Engineer: The target is the putative redox-active protein (C_GCAxxG_C_C): MGNDVKQAQDYFRNGLYCSQAVLMTFCERYGLDKDTAFKISCGLNSGARCADICGAASGAILVIGLKHGGSKEICNAKTEEFLRSFKDKTSGILCRDILGCDISTEEGRDKAKREGLFGTVCVSAVAGAAKALDELGY

The starting binder, an 89-residue minibinder, is: GVEEEVGGSSPENVELVREMMRIVERLARVPEEDEEARERILEELKEYIENANPDSLLLRGFKMRVEDDEYSDEELIELLDRLAKLYLN

This is the structural model for those sequences.
């Protein structure tokens, strides 16, 4: 059986943004084609371009919405459940907290590049999101 | 998976990856201490990528991340090696 964590990491390592990597790994199970998943998750990279909520988490929240978005009560509960699991795996929810710098600024992005954080910390965040989704039955 | 995004790729995608590798191969002919020559080659590579219009999802995402200046020079070269294995095999 395929490994969702490995597939999400492979997507990210081979060029896709973290939000795209997570959403595209799961999207077809819930009726969303990969081209559309690519487009709608694009702007969620880099913590929605403001170093806010991690793009990997945002991608996963879209997966949860695909499955549970017909009920606000269920979708909210499932999103909160995911976020607790994600936070345990990554020690944070916000891009700037997970990376330790604000990549919406030139200085923060330069630091992340210089220290290889996209290829290490962000890869782990993608893995954490995919792992959390797997464990929660997506 | 990743293979699915490569399979059925247009000749434009393969040509892009092949040409990027040709540009990078020129680095092997430049002394490592000649940072200016290395910088010029890497800038040429980035400009080539930015002017390309690939249609595969992987290469489109890759282009966006190059445009975001997310890759160190080393990371860019390593990624190109991986893309070459996917597209040129």
């Amino acid at each position: 059986m395929g490994n969702d964590v490995k597939q999400a990491q492979d997507y990210f390592r081979n060029g896709l943004y973290c939000s795209q990597a997570v959403l595209m790994t799961f999207c077809e199970r819930y009726g969303l084609d990969k081209d559309t998943a690519f487009k709608i998750s694009c702007g969620l990279n880099s913590g929605a371009r403001c170093a806010d909520i991690c793009g990997a988490a945002s991608g996963a929240i879209l997966v949860i919405g695909l499955k549970h978005g017909g009920s606000k009560e269920i979708c909210n509960a499932k999103t909160e459940e995911f976020l607790r699991s994600f936070k345990d795996k990554t020690s944070g929810i916000l891009c700037r907290d997970i990376l330790g710098c604000d990549i919406s600024t030139e200085e923060g992005r330069d630091k992340a590049k210089r220290e290889g954080l996209f290829g290490t910390v962000c890869v782990s965040a993608v893995a954490g999101a995919a792992k959390a989704l797997d464990e929660l039955g997506y | 998976g990743v293979e699915e995004e490569v399979g059925g790729s247009s000749p434009e995608n393969v040509e892009l990856v092949r040409e990027m590798m040709r540009i990078v191969e020129r680095l092997a002919r430049v002394p490592e201490e000649d940072e200016e020559a290395r910088e010029r080659i890497l800038e040429e590579l980035k400009e080539y990528i930015e002017n390309a219009n690939p249609d595969s999802l992987l290469l489109r995402g890759f282009k966006m991340r190059v445009e975001d200046d997310e890759y160190s020079d080393e990371e860019l070269i390593e990624l190109l090696d991986r893309l070459a294995k996917l597209y040129l095999n």

Analyst: Every structure and outcome here is a computed prediction, with no lab measurement behind it.

Engineer: Could the binder edits R60F/D68E/L79R weaken the interaction?

Analyst: Yes, they likely weaken it. In helix 4, F60 gives up the salt bridge to target D35 and only grazes target F38. E68 still pairs with target R49, but trades its hydrogen bond to Y17 for a backbone one to R109. In helix 5, R79 shifts from target N14 to F12 and R13. The starting design remains the template.

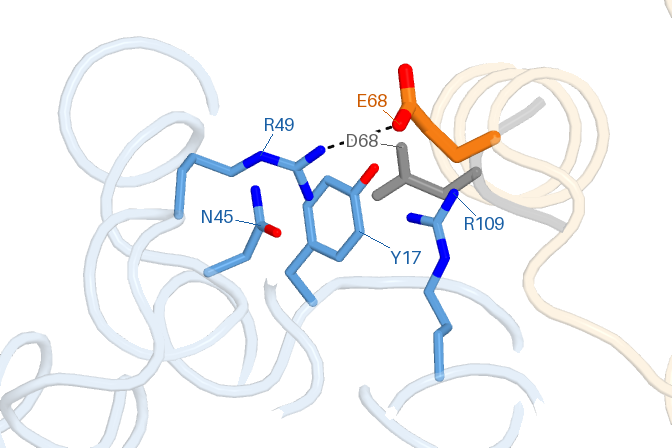
D68E near target Y17, R49 and R109, with the old side chain gray, the new one orange and target residues blue. Here and below, any dashes link polar atoms that lie close in one sampled model; the description keeps to bonds found in a majority of the models.

Engineer: Following R65K/Y71W, how does the mutant compare?

Analyst: It is predicted to bind worse. R65, in helix 4, hydrogen-bonds to the backbone of target F12 and L16, while lysine holds only the L16 bond. Loop residue W71 adds packing against target F12 and F118, apparently without compensating.

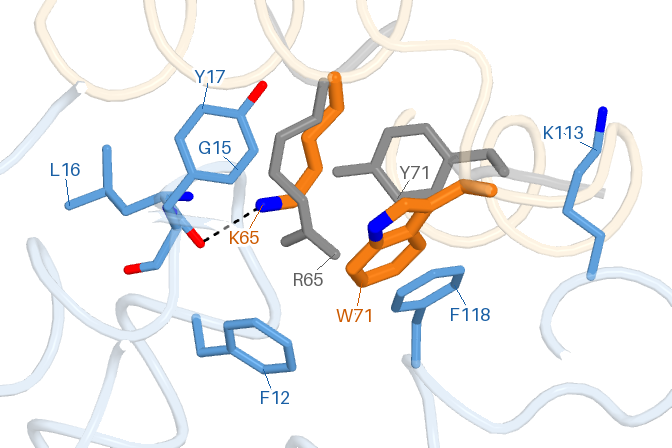
R65K/Y71W near target F12, L16 and F118.

Engineer: Would E5I/F62M/R65F be worth keeping?

Analyst: No, predicted binding falls sharply, and no reliable complex emerges. Isoleucine cannot make the polar bonds from helix 1's E5 to target Y11 and K34, nor can phenylalanine make those of R65. F62 bonds to target G15 through its backbone, so methionine's effect is unclear.

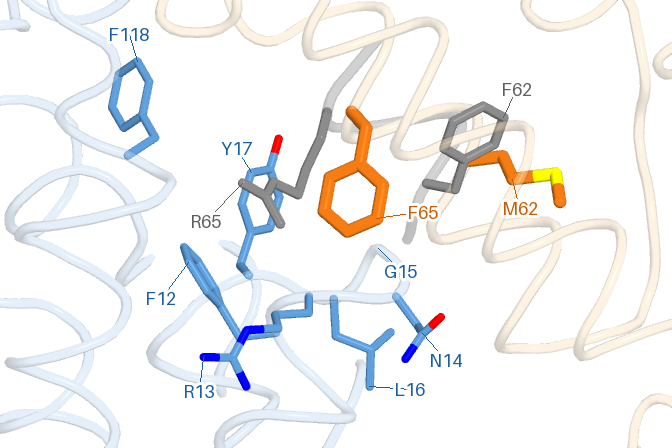
R65F/F62M laid onto the earlier design's pose, near target F12, G15 and L16.

Engineer: Could V2I/E70P/E75R weaken binding?

Analyst: Yes, probably severely, and the binder's placement becomes uncertain. In the template, V2 rests on target D10 and Y11, loop residue E70 on F118, and helix 5's E75 only skims the surface. These contacts don't single out a cause.

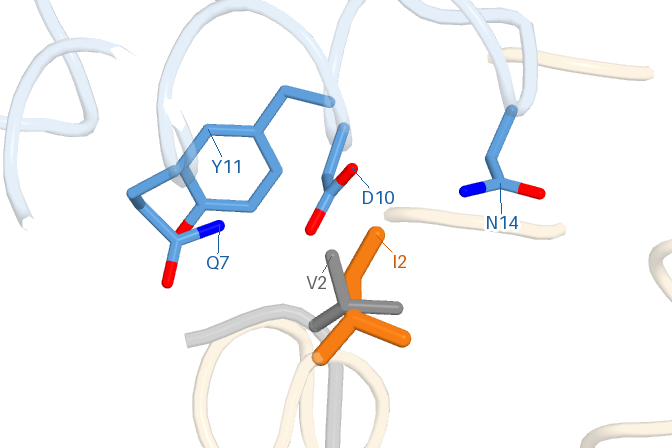
V2I near target D10 and Y11.

Engineer: How does M64F/R65W compare with the template?

Analyst: It is predicted to bind far worse, with no dependable docking. M64 lies against target Y17, F38 and C42, where a ring seems chemically reasonable. Tryptophan, however, lacks arginine's multiple hydrogen-bond donors, so I suspect position 65.

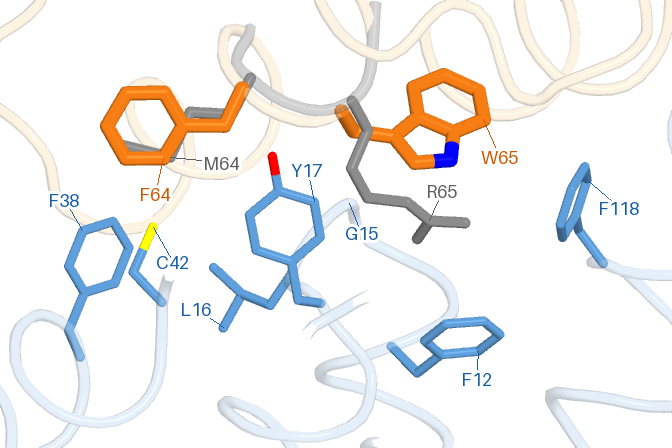
R65W/M64F near target F12, Y17, F38 and C42.

Engineer: Would G61R/F62H/Y71V be worth adopting?

Analyst: No, expected binding drops steeply, leaving no trustworthy structure. G61, in helix 4, sits close to target G15, L16 and F38. Arginine may crowd that spot and disturb the neighboring backbone bond, though the other edits could contribute.

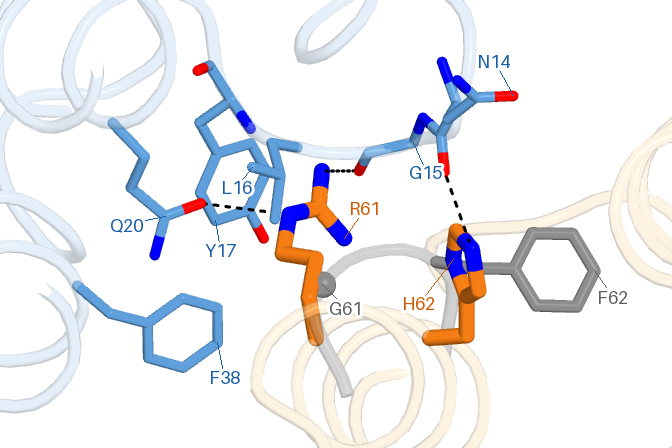
G61R/F62H near target G15, L16 and F38.

Engineer: Could E70Q/S72P weaken the interaction?

Analyst: Unlikely; it should strengthen it. In the loop after helix 4, Q70 stays against target F118, and P72 packs against target K113, which serine hardly reached. Proline may also stiffen the loop, and a neutral amide may suit the aromatic neighbor. This mutant becomes the template.

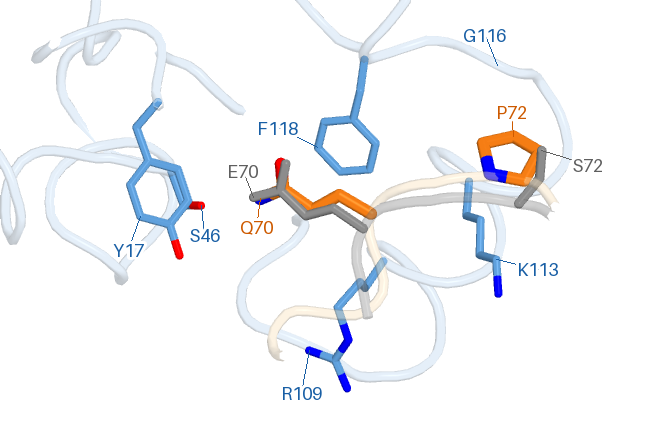
E70Q/S72P near target K113 and F118.

Engineer: Following G1S/V2P/L57I, how does binding compare?

Analyst: It is predicted to be much worse. S1 changes little at the N-terminus, but P2 loses target Y11. In helix 4, I57 gains target L16 and M24 while leaving D35. Binder E4 loses its salt bridge to target K34, and binder L58 its packing, suggesting that the patch rearranges unfavorably.

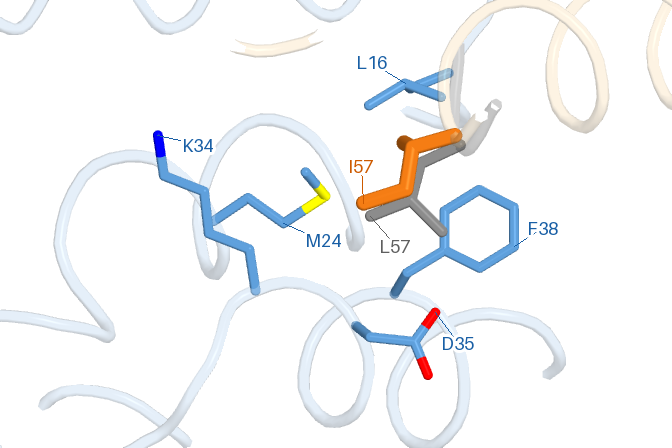
L57I near target L16, M24, K34 and F38.

Engineer: Would M21Y/M64Y/L80V be worth keeping?

Analyst: Yes, predicted binding improves, making this the template. Y64 loses methionine's backbone bond to target Y17 but still covers Y17, F38 and C42, plausibly a good setting for an aromatic ring. Positions 21 and 80, in helices 2 and 5, make no lasting target contact but could act through the fold.

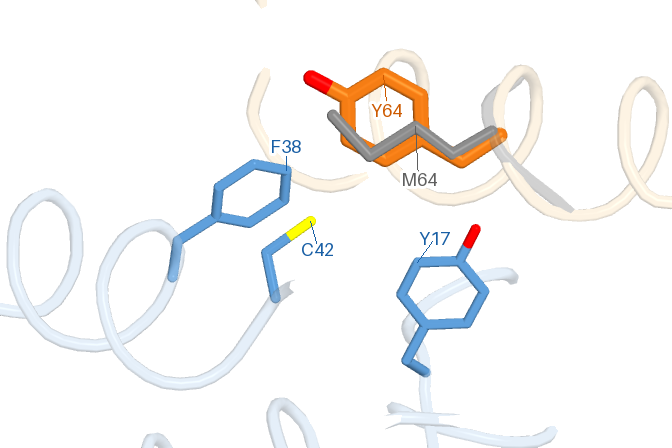
M64Y near target Y17, F38 and C42.

Engineer: Could L58R/L83P weaken binding?

Analyst: Yes, likely by a lot, and no convincing complex forms. Arginine puts a long, charged chain where helix 4's L58 meets target N14. L83 has little target contact, but proline could disrupt helix 5.

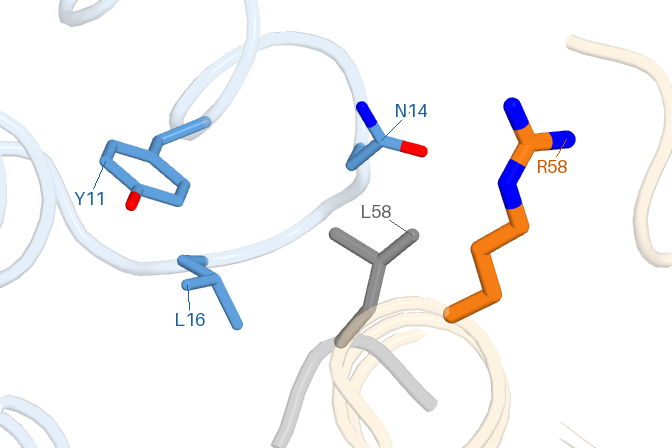
L58R near target Y11, N14 and L16.

Engineer: How does E5A/D68K compare?

Analyst: It is predicted to bind far worse, with its position unresolved. Both edits remove an acid that pairs with a target base: E5 with K34, and D68 with R49. Lysine may also repel R49.

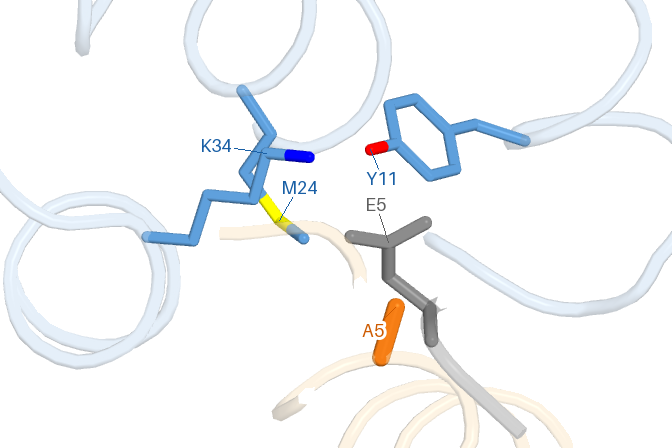
E5A laid onto the earlier design's pose, near target Y11 and K34.

Engineer: Would E4R/Y64W/D68E be worth adopting?

Analyst: No, computed binding declines sharply. W64 and E68 keep the same partners as before, whereas R4 loses the salt bridge to target K34. Binder G1 and E5 also lose hydrogen bonds. Charge reversal in helix 1 is a plausible cause, though the two bulkier replacements may matter.

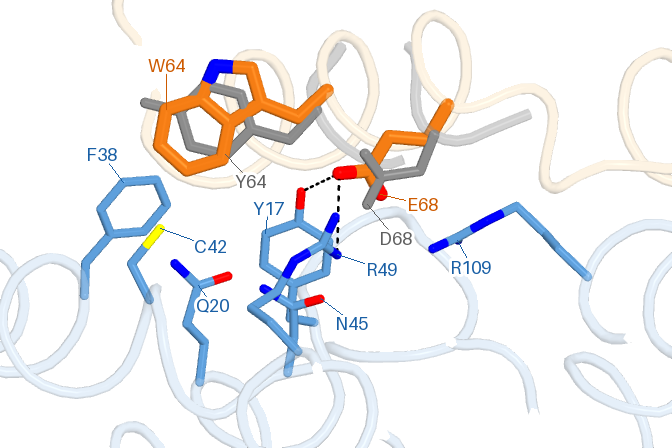
Y64W/D68E near target Y17, F38, C42 and R49.

Engineer: Could L57M/L58V/Y64K weaken the interaction?

Analyst: Yes, it likely weakens greatly. M57 adds target M24 and V58 keeps N14, but K64 retains only target Y17, abandoning F38 and C42. That greasy patch probably suits a charged side chain poorly. Binder E5 also loses target Y11.

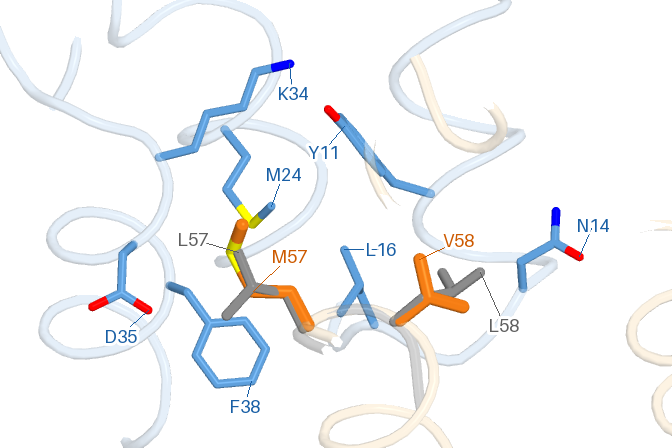
L57M/L58V near target N14, M24 and F38.

Engineer: Following G7K/V14K/R60L, how does the mutant compare?

Analyst: It is predicted to bind better and becomes the template. R60 has already lost its salt bridge to target D35, and leucine may offer target F38 a better nonpolar partner. Binder L58 also regains target L16. The lysines, in a loop and helix 2, have no stable target contact, but their share cannot be separated.

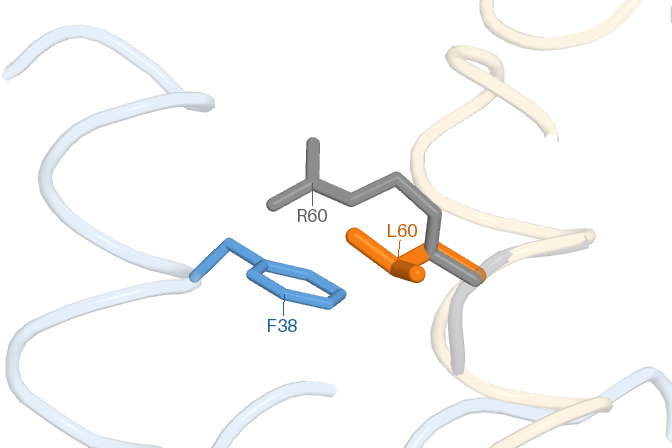
R60L beside target F38.

Engineer: Would R65S/L83Y be worth keeping?

Analyst: No, predicted binding falls a long way. Serine bonds to the backbone of target G15 but seems too short to replace arginine's hold on F12, L16 and Y17. The bonds from binder F62 to target G15 and binder D68 to target R49 also go. Y83 gains a hydrogen bond to the backbone of target N14, apparently too little in return.

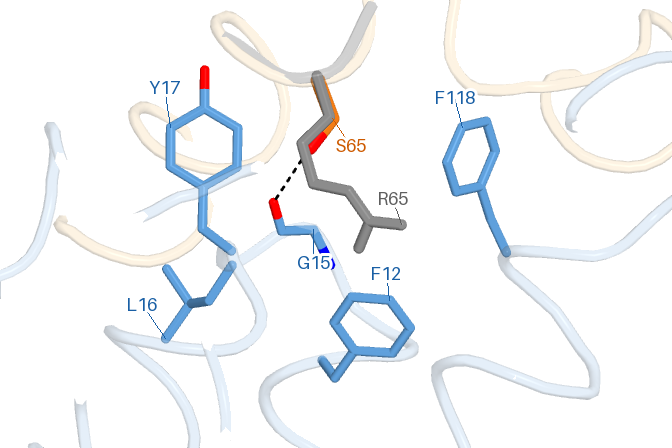
R65S near target F12, G15, L16 and Y17.

Engineer: Could Y64M/Q70E/P72S weaken binding?

Analyst: Yes, it likely does. These edits restore three starting residues. M64 recovers its backbone bond to target Y17 and E70 pairs with target R109, but S72 slips away from target K113, and binder D68 stops packing on Y17. This supports Y64, Q70 and P72 as a group, and suggests that added polar bonds need not outweigh packing.

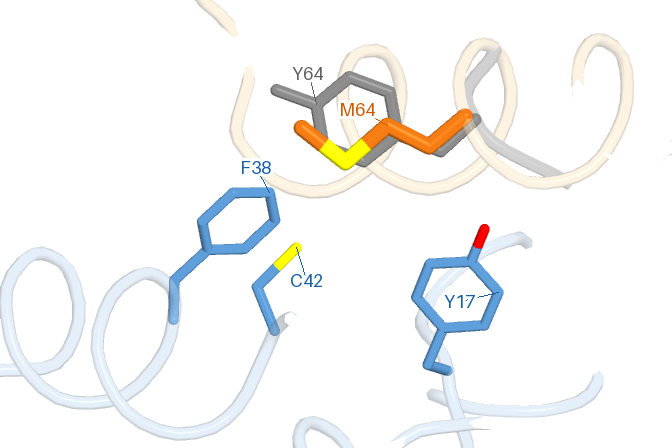
Y64M near target Y17, F38 and C42.

Engineer: How does L58A/D68Y compare?

Analyst: It is predicted to bind much worse, with no credible arrangement. Alanine is probably too small to span target N14 and L16, and tyrosine lacks the charge to pair with target R49.

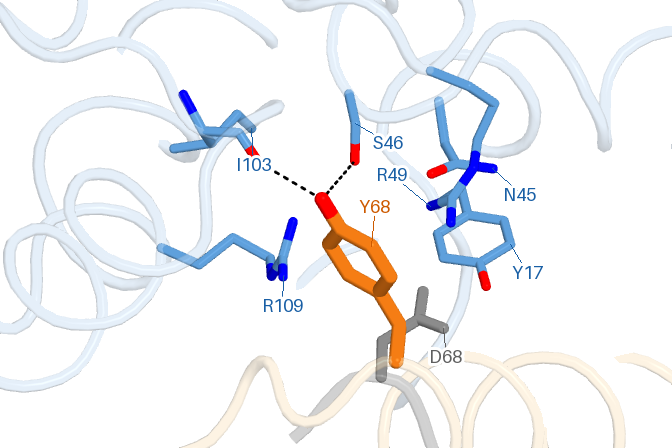
D68Y near target Y17 and R49.

Engineer: Would L60M/P72K be worth adopting?

Analyst: No, expected binding drops heavily, and the docking is uncertain. Methionine seems a mild change beside target F38. Lysine removes proline's rigidity and brings a positive charge near target K113, so it is the likelier cause.

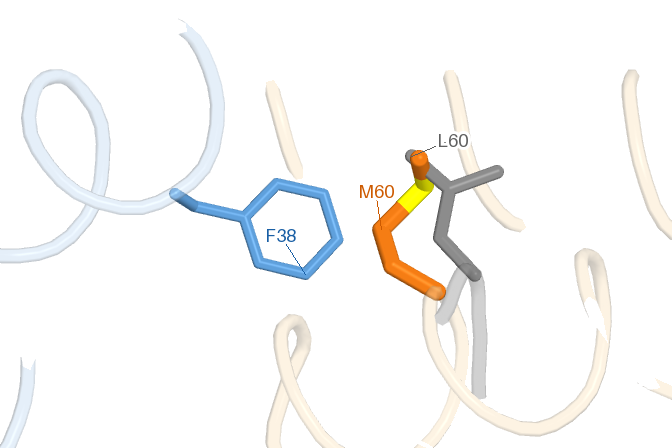
L60M beside target F38.

Engineer: Which design comes out best?

Analyst: The one carrying E70Q/S72P, M21Y/M64Y/L80V and G7K/V14K/R60L, which is predicted to bind far better than the start, with a confidently modelled interface: GVEEEVKGSSPENKELVREMYRIVERLARVPEEDEEARERILEELKEYIENANPDSLLLLGFKYRVEDDQYPDEELIELVDRLAKLYLN

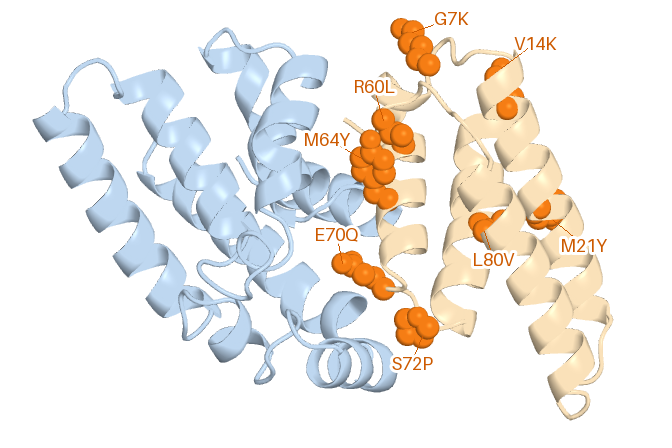
The whole final complex, with the target pale blue, the binder pale orange and side chains that differ from the start as orange spheres.

Engineer: What does this target want from a binder?

Analyst: The predictions favor an interface built on binder helix 4. Leucines at 57 and 60 and tyrosine at 64 surround target F38, while binder L58 covers target N14 and L16. Arginine at 65 and the backbone at 62 hydrogen-bond to the target's backbone between F12 and L16. Aspartate at 68 engages target Y17 and R49.

At the edges, they favor binder V2 against target Y11, acids at 4 and 5 facing target K34, and a loop with D69 and P72 against target K113 and Q70 against target F118.

They argue against replacing binder R65 or D68, even with the same charge, and against positive residues facing target K34, R49 or K113. Bulk at binder position 61, charge at 58 or 64, and proline at 2 or 83 also look risky. Because every mutant combines edits, these preferences for single positions remain inferences.